Mutational analysis of a minibinder against deoxyuridine 5'-triphosphate nucleotidohydrolase

The target was a eukaryotic deoxyuridine 5'-triphosphate nucleotidohydrolase.

Target sequence: MPNTEVLEVSENQAVLESKKRKLSVSITPQADSSKLLVKRLSEKAKLPVRGSSLAAGYDLYSAVEMVVPAKGKALVPTEISIALPEGTYGRVAPRSSLALNHFLDCGAGVIDADYRGPVSVLLFNFNDNDYTVKEGERIAQLILERIYTPEVVETDSLGSTDRGSKGYGSTGQF

Starting binder sequence: GKLLETLRQLEEFYYYMVQYYSEKLSDPDISEKEFEEAEKEYKKFRDEYVRVTKELAELKRELQ

Predicted structure:
Amino acid sequence: MPNTEVLEVSENQAVLESKKRKLSVSITPQADSSKLLVKRLSEKAKLPVRGSSLAAGYDLYSAVEMVVPAKGKALVPTEISIALPEGTYGRVAPRSSLALNHFLDCGAGVIDADYRGPVSVLLFNFNDNDYTVKEGERIAQLILERIYTPEVVETDSLGSTDRGSKGYGSTGQF
Amino acid sequence: GKLLETLRQLEEFYYYMVQYYSEKLSDPDISEKEFEEAEKEYKKFRDEYVRVTKELAELKRELQ
Repeated sequence: MPNTEVLEVSENQAVLESKKRKLSVSITPQADSSKLLVKRLSEKAKLPVRGSSLAAGYDLYSAVEMVVPAKGKALVPTEISIALPEGTYGRVAPRSSLALNHFLDCGAGVIDADYRGPVSVLLFNFNDNDYTVKEGERIAQLILERIYTPEVVETDSLGSTDRGSKGYGSTGQF
Repeated sequence: GKLLETLRQLEEFYYYMVQYYSEKLSDPDISEKEFEEAEKEYKKFRDEYVRVTKELAELKRELQ
């Protein structure tokens, strides 16, 4: 582990400047941390936040004003990139209010843990009217889900289970 | 007509280019020089994509 020491406040400006440089280099976060790391790609980007301490998702914000055409789709930039904790992926999920009131759904919403490119939200609009996304609008949510990705092993047979060896429905209703 | 179809083709092209450079910016082996170039291209095509999507919506509304 490189030097991650956090230095105390210095009384000398030159020493403070040197410590800032060392601190910046020494504490660069790693992709496998327990944190959701976010890089803003422009001043229009907003950091993902959860609406409450128990919310499942982090709000994703549009960095632009644009139209999602009626019966169509649009790719809406957030102007962020992220680093997900190891063992998770990011799921881009619809906001319930937009789904209910404006028939907006999210497509292609899997963000791999090693993806470092710009995050965008693919919105489908099932309504008959265009929807105008406003700059700074909450357009989706990001949910971090723990996943298990074991090695794939081909086999000619699967082990039995209590369910699998009994066929369909063990209730005996038929 | 011809303008509508042209804008649709541009929108598809800009969408593709945005996706292409998004993946390139995520390439772990990308050089610093290639990253800077890809970032510039991404921003250009992103802005063009947003613009064409807006123009398409305006044109379709005018053709109603």

All structures and binding effects reported here were predicted by computation, and none was measured.

The first step evaluated the binder mutations Y15->F, S22->A, E23->K and A57->L, and the variant was predicted to bind about as tightly as the starting design. In helix 1, F15 kept tyrosine's contact with target L75 and also reached K73 and L122. A22 settled against target P118, which serine had only grazed, while K23 made no steady contact. In helix 2, L57 met target V67 as alanine had. The added packing brought no net benefit, and the starting design remained the incumbent.

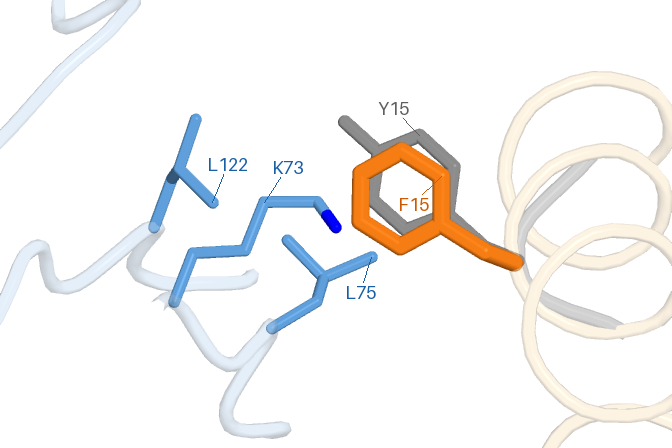
Y15->F near target K73, L75 and L122, with the old side chain gray, the new one orange and target residues blue. Each close-up shows one of several predicted models, with close polar atoms joined by dashes; the description keeps to bonds found in a majority of the models.

Introduced alone into helix 2, Y42->R was a large predicted setback. Arginine preserved tyrosine's packing on target P118 and formed a salt bridge with E79, and binder S22 gained contact with P118. However, binder S26 lost its hydrogen bond to the target R116 backbone, and binder A57 left target V67. In this background, those losses may have outweighed the new charge pair. The mutation was discarded.

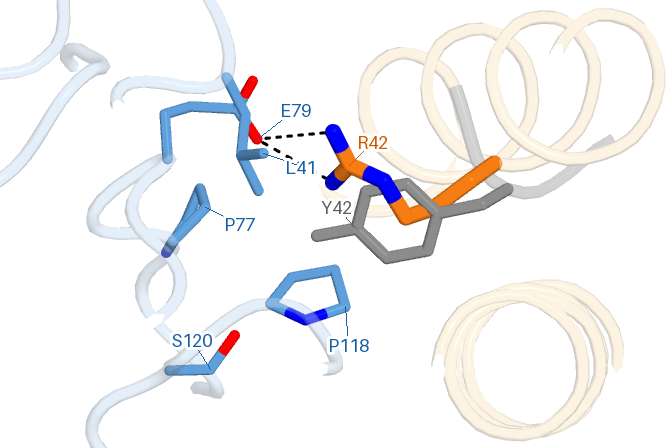
Y42->R with target P77, E79 and P118.

With Y15->K, V18->I, Q19->E and Y42->F, predicted affinity sank far below the incumbent's. No reliable pose emerged, so no new contacts could be assigned. The three helix 1 positions had all lain at or near target L75, and placing charges beside that hydrophobic side chain may have been costly. No single mutation could be blamed, and none was kept.

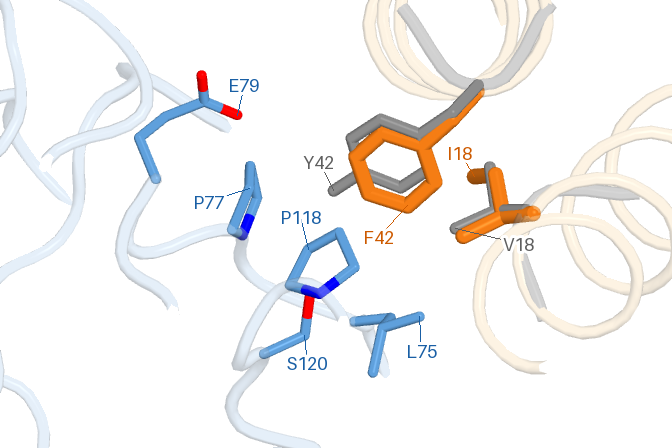
Y42->F and V18->I overlaid on the earlier pose, near target L75, P77 and P118.

The next step, V50->I, appeared in the model to help binding. Valine in helix 2 had packed on target M66, and isoleucine, one carbon larger, reached V64 as well. Binder A57 moved from target V67 to P69, and binder R46 stopped packing on target E79. Fuller coverage of the hydrophobic V64 and M66 surface was the likely source of the gain. This variant became the incumbent.

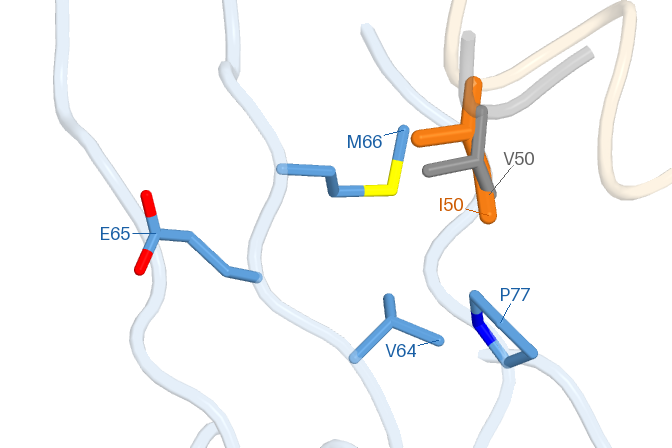
V50->I beside target V64 and M66.

The variant carrying L25->E, S26->T, Y49->L and R61->T was predicted to bind far less tightly than the incumbent. It could not be placed with confidence. Each replaced residue had held a contact with the target: L25 with P118, S26 with Y115 and R116, Y49 with M66 and L75, and R61 through a salt bridge with D130. S26 and Y49 had also made backbone hydrogen bonds to the target. Disturbing both helices at once was probably too much, and the set was dropped.

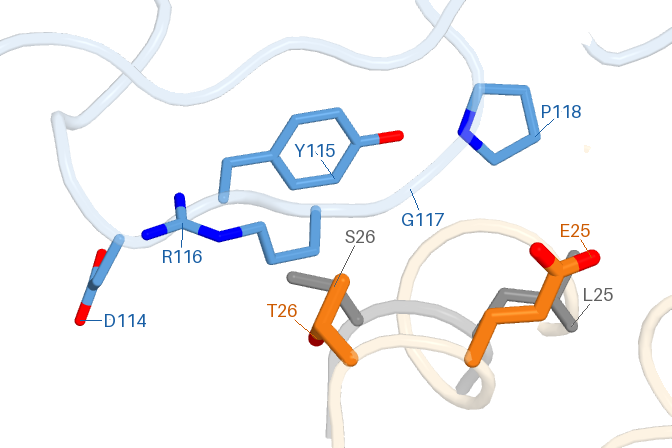
S26->T and L25->E overlaid on the earlier pose, near target Y115, R116 and P118.

Y42->R was next evaluated with Y49->H, giving a far looser predicted binder than the incumbent. The pair removed helix 2 tyrosines that had packed on target P118 and on target M66 and L75, respectively. Without a dependable pose, it was unclear whether the replacements could take over those roles. The incumbent was unchanged.

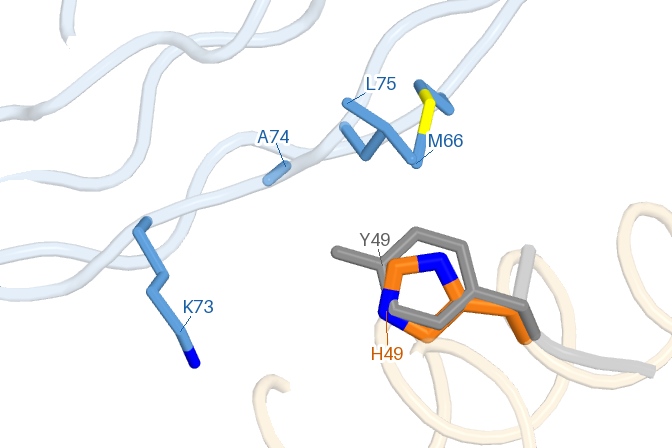
Y49->H overlaid on the earlier pose, near target M66 and L75.

Together, Y15->I and T53->L were a predicted improvement. I15 kept the helix 1 contact with target L75. In helix 2, L53 packed on target P69, whereas threonine had touched both P69 and M66. Binder A57 returned to target V67, and the salt bridges from binder E11 to target K73 and binder R61 to target D130 disappeared. The contacts did not readily explain the gain, although aliphatic side chains plausibly suited these nonpolar partners. Both mutations were carried forward.

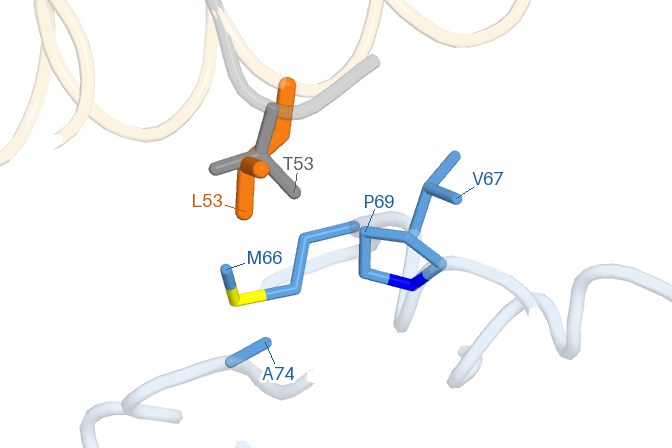
T53->L with target M66, V67, P69 and A74.

With G1->N, E12->D, Y42->R and Y49->H, predicted affinity rose above the incumbent's. N1 made no steady contact, but D12 in helix 1 formed a salt bridge with target K73 that glutamate had not. R42 paired with target E79 while packing on P118. H49 reproduced tyrosine's packing on target M66 and L75 and its hydrogen bond to the L75 backbone. Binder I15, V18 and S22 also gained packing on target K73, L75 and P118, respectively. All four mutations were adopted. Since R42 and H49 had fared badly together before, their effect evidently depended on the surrounding sequence.

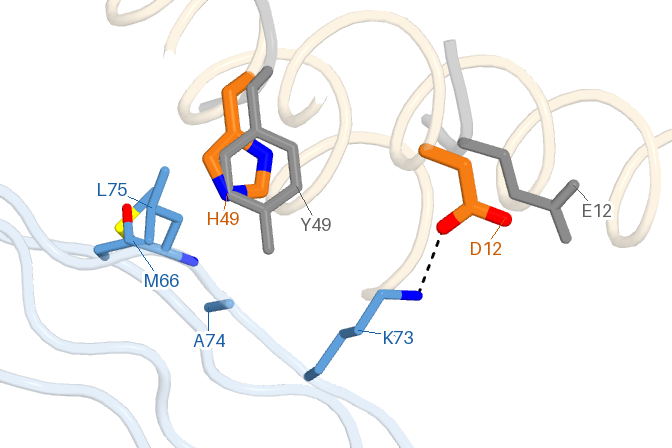
Y49->H and E12->D with target M66, K73 and L75.

P28->Q and E32->G seemed, by prediction, to hurt binding severely. Neither P28, in the loop between the helices, nor E32, early in helix 2, had steadily touched the target, so lost contacts could not explain the absence of a credible pose. Glycine may have destabilized the helix, but it was not tested alone. The pair was set aside.

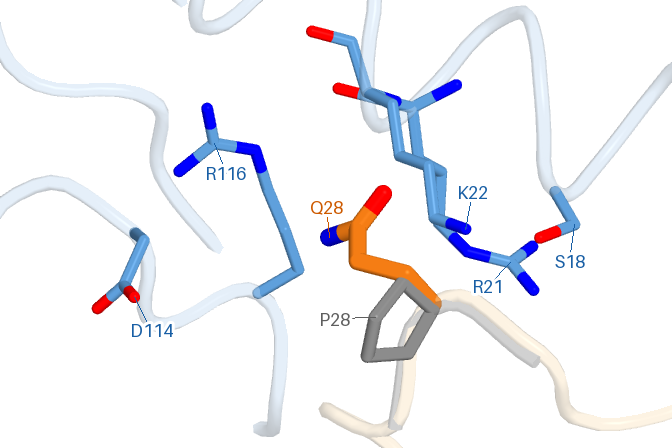
P28->Q overlaid on the earlier pose, near target R21, K22 and R116.

The D29->P and R42->V variant bound less tightly than the incumbent in the model. Loop position 29 made no steady contact in either form. Valine, short and uncharged, lost both the salt bridge to target E79 and the packing on P118, which probably contributed to the decline. Binder K60 exchanged a salt bridge with target D130 for a hydrogen bond to the A70 backbone. Neither mutation was retained.

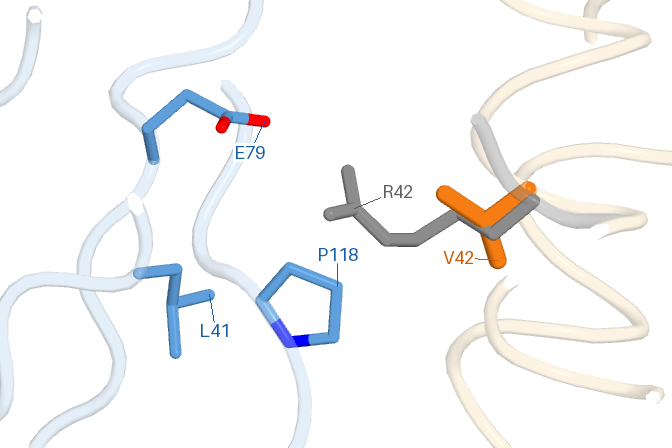
R42->V with target L41, E79 and P118.

The following step evaluated I15->P, D29->E, R42->Q and I50->L, and produced a much looser predicted binder with a shifted pose. P15, a likely helix breaker, kept target L75 but lost K73, and the neighboring salt bridge from binder D12 vanished. Q42 touched target P118 without pairing with E79. L50 kept target V64 but traded M66 for P77 and E79, while E29 stayed off the interface. Several changes could have caused the shift, and the incumbent stood.

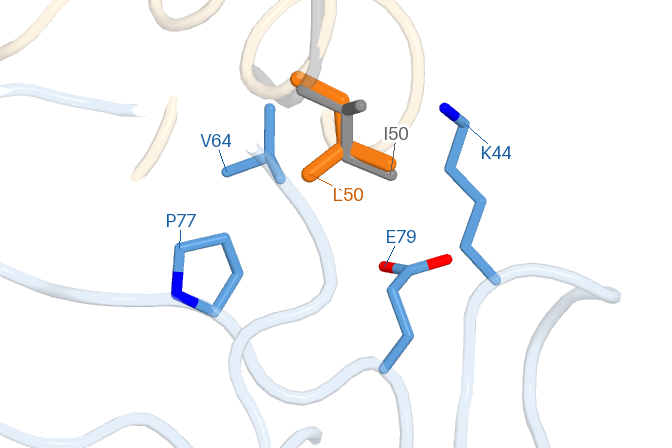
I50->L near target V64, P77 and E79, with the old binder overlaid on the new pose.

Introduced as a group, L25->W, S26->Q, R46->Q and I50->R were a predicted setback. W25 extended beyond target P118 to L41, R116 and G117, and Q26 preserved the hydrogen bond to the R116 backbone. Q46 kept target P77 but lost the salt bridge to E79. R50 still packed on target V64 and M66 and added a hydrogen bond to the E65 backbone, while binder L53 and A57 left target V67. A charge on this hydrophobic patch may have offset the added contacts. The group was rejected.

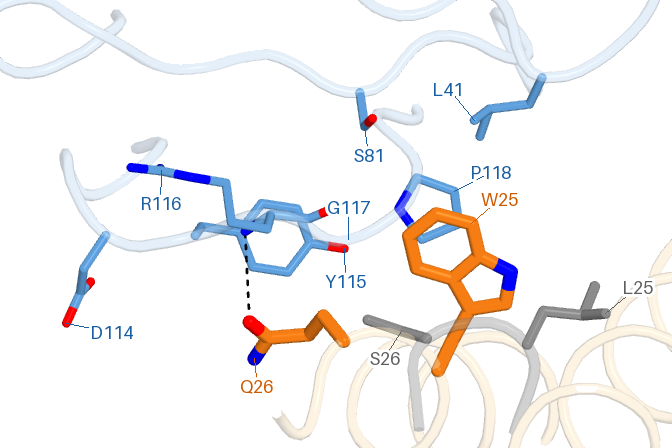
S26->Q and L25->W with target L41, Y115, R116 and P118.

With V18->I, S22->E, P28->Q and R46->I, predicted affinity climbed above the incumbent's. I18 stayed on target L75. E22 kept serine's packing on target P118 and, being longer, reached S120 with a hydrogen bond. The backbone of Q28 formed a new hydrogen bond to target R21. I46 packed on target P77 and gave up the salt bridge to E79, which binder R42 still supplied. Binder K60 switched to the target A70 backbone, and binder R61 paired with target D130. The new hydrogen bonds plausibly helped, though no mutation was isolated. This variant became the incumbent, and its tolerance of Q28 cast suspicion on G32 in the earlier pair.

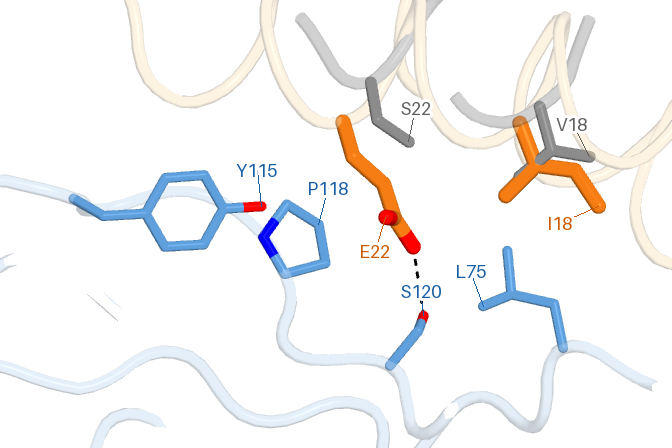
S22->E and V18->I with target L75, P118 and S120.

L10->A seemed not to matter for predicted binding. This helix 1 position made no steady target contact with either side chain, consistent with the neutral result. Binder S26 gained a hydrogen bond to the target G117 backbone without evident benefit, and the incumbent kept L10.

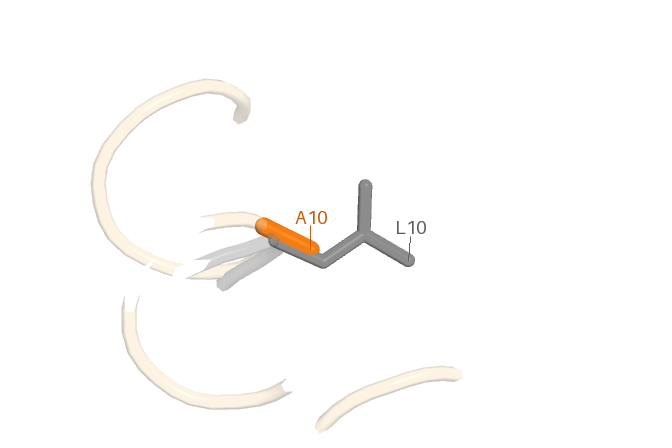
L10->A, with no target residue close enough to be drawn.

The variant with S26->K and L53->Y was predicted to bind far less tightly than the incumbent. No trustworthy pose was obtained. L53 had nestled against target M66, P69 and A74, where tyrosine may have been too bulky. Lysine at 26 would also have brought a positive charge close to target R116. Either could have been responsible, and both were discarded.

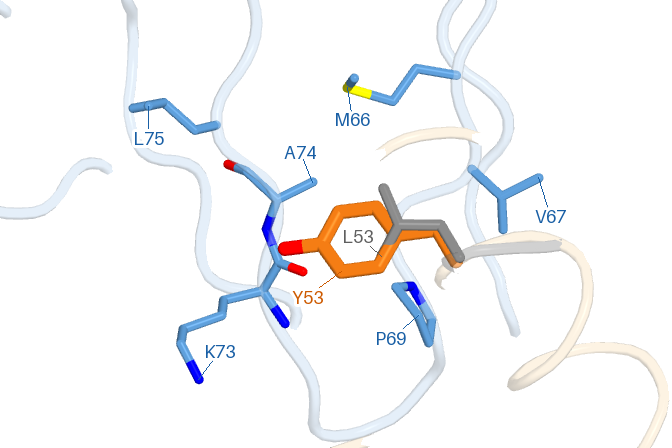
L53->Y overlaid on the earlier pose, near target M66, P69 and A74.

E58->A was evaluated next, and the result was about as tight a predicted binder as the incumbent. Neither residue at this helix 2 position steadily touched the target, and the other contacts were unchanged. The mutation was not adopted.

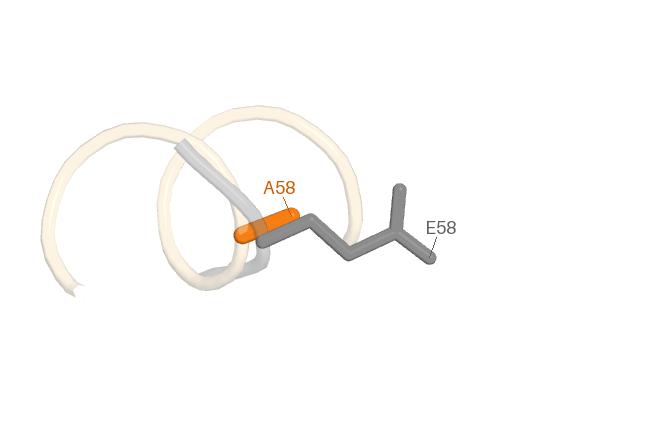
E58->A, with no target residue near enough to be drawn.

Combined, E11->D, Q19->R, S26->A and R61->M were a neutral change for predicted binding. D11 only brushed target K73, while R19 packed on target L75, which glutamine had scarcely reached. A26 kept target Y115 but lost the hydrogen bond to R116. M61 lost the salt bridge to target D130, which binder K60 took over. Gains and losses may have cancelled, and the incumbent was retained.

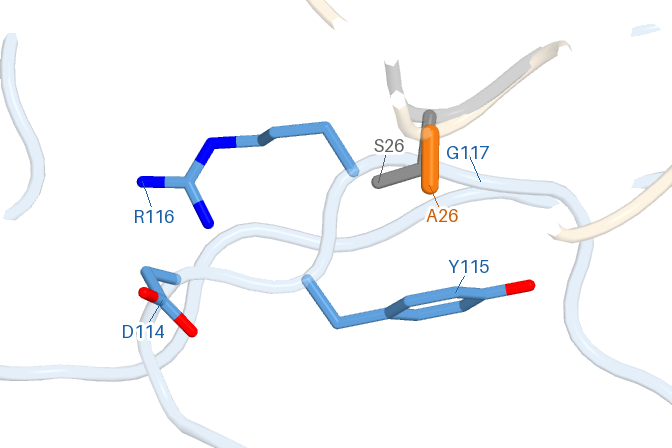
S26->A with target Y115, R116 and G117.

The best design was therefore the incumbent established by V18->I, S22->E, P28->Q and R46->I. It also carried G1->N, E12->D, Y15->I, Y42->R, Y49->H, V50->I and T53->L. Its interface was modelled with confidence, and it was predicted to bind far better than the starting design.

Final binder sequence: NKLLETLRQLEDFYIYMIQYYEEKLSDQDISEKEFEEAEKERKKFIDEHIRVLKELAELKRELQ

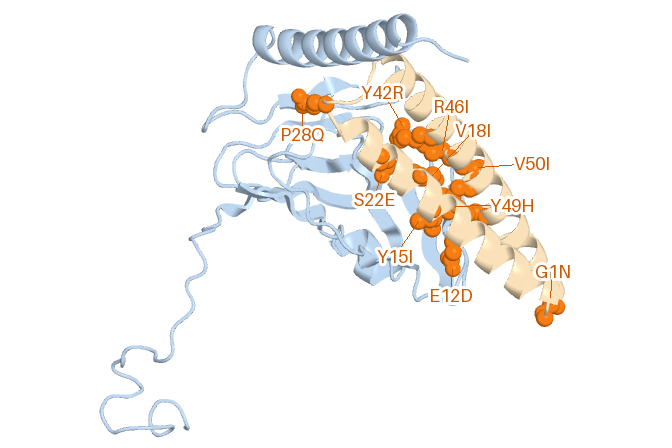
The whole final complex, with the target pale blue, the binder pale orange and side chains that differ from the start as orange spheres.

Overall, the predictions favored medium-sized aliphatic side chains against the target's nonpolar surface: binder I15 and I18 on L75, L25 on P118, I46 on P77, I50 on V64 and M66, and L53 on M66, P69 and A74. Of these, only I50 showed a benefit in isolation. At binder position 49, tyrosine or histidine could both pack and hydrogen-bond to the target L75 backbone.

Polar contacts surrounded this packing. The favored design paired binder D12 with target K73, R42 with E79, D29 with K22 and R61 with D130, although R42 suited only the later backgrounds. Hydrogen bonds ran from binder E22 to target S120, from the backbones of binder Q28 and I30 to target R21, and from binder S26 and K60 to the backbones of target R116 and A70. The S26 bond and the R61 bridge appeared replaceable, and binder positions 10 and 58 tolerated alanine.

The predictions disfavored variants with proline or glycine in the binder's helices, charges at 15, 25 or 50, lysine at 26, tyrosine at 53, or valine or glutamine in place of R42. Each of these was tested alongside other mutations, so they remained cautions rather than isolated effects.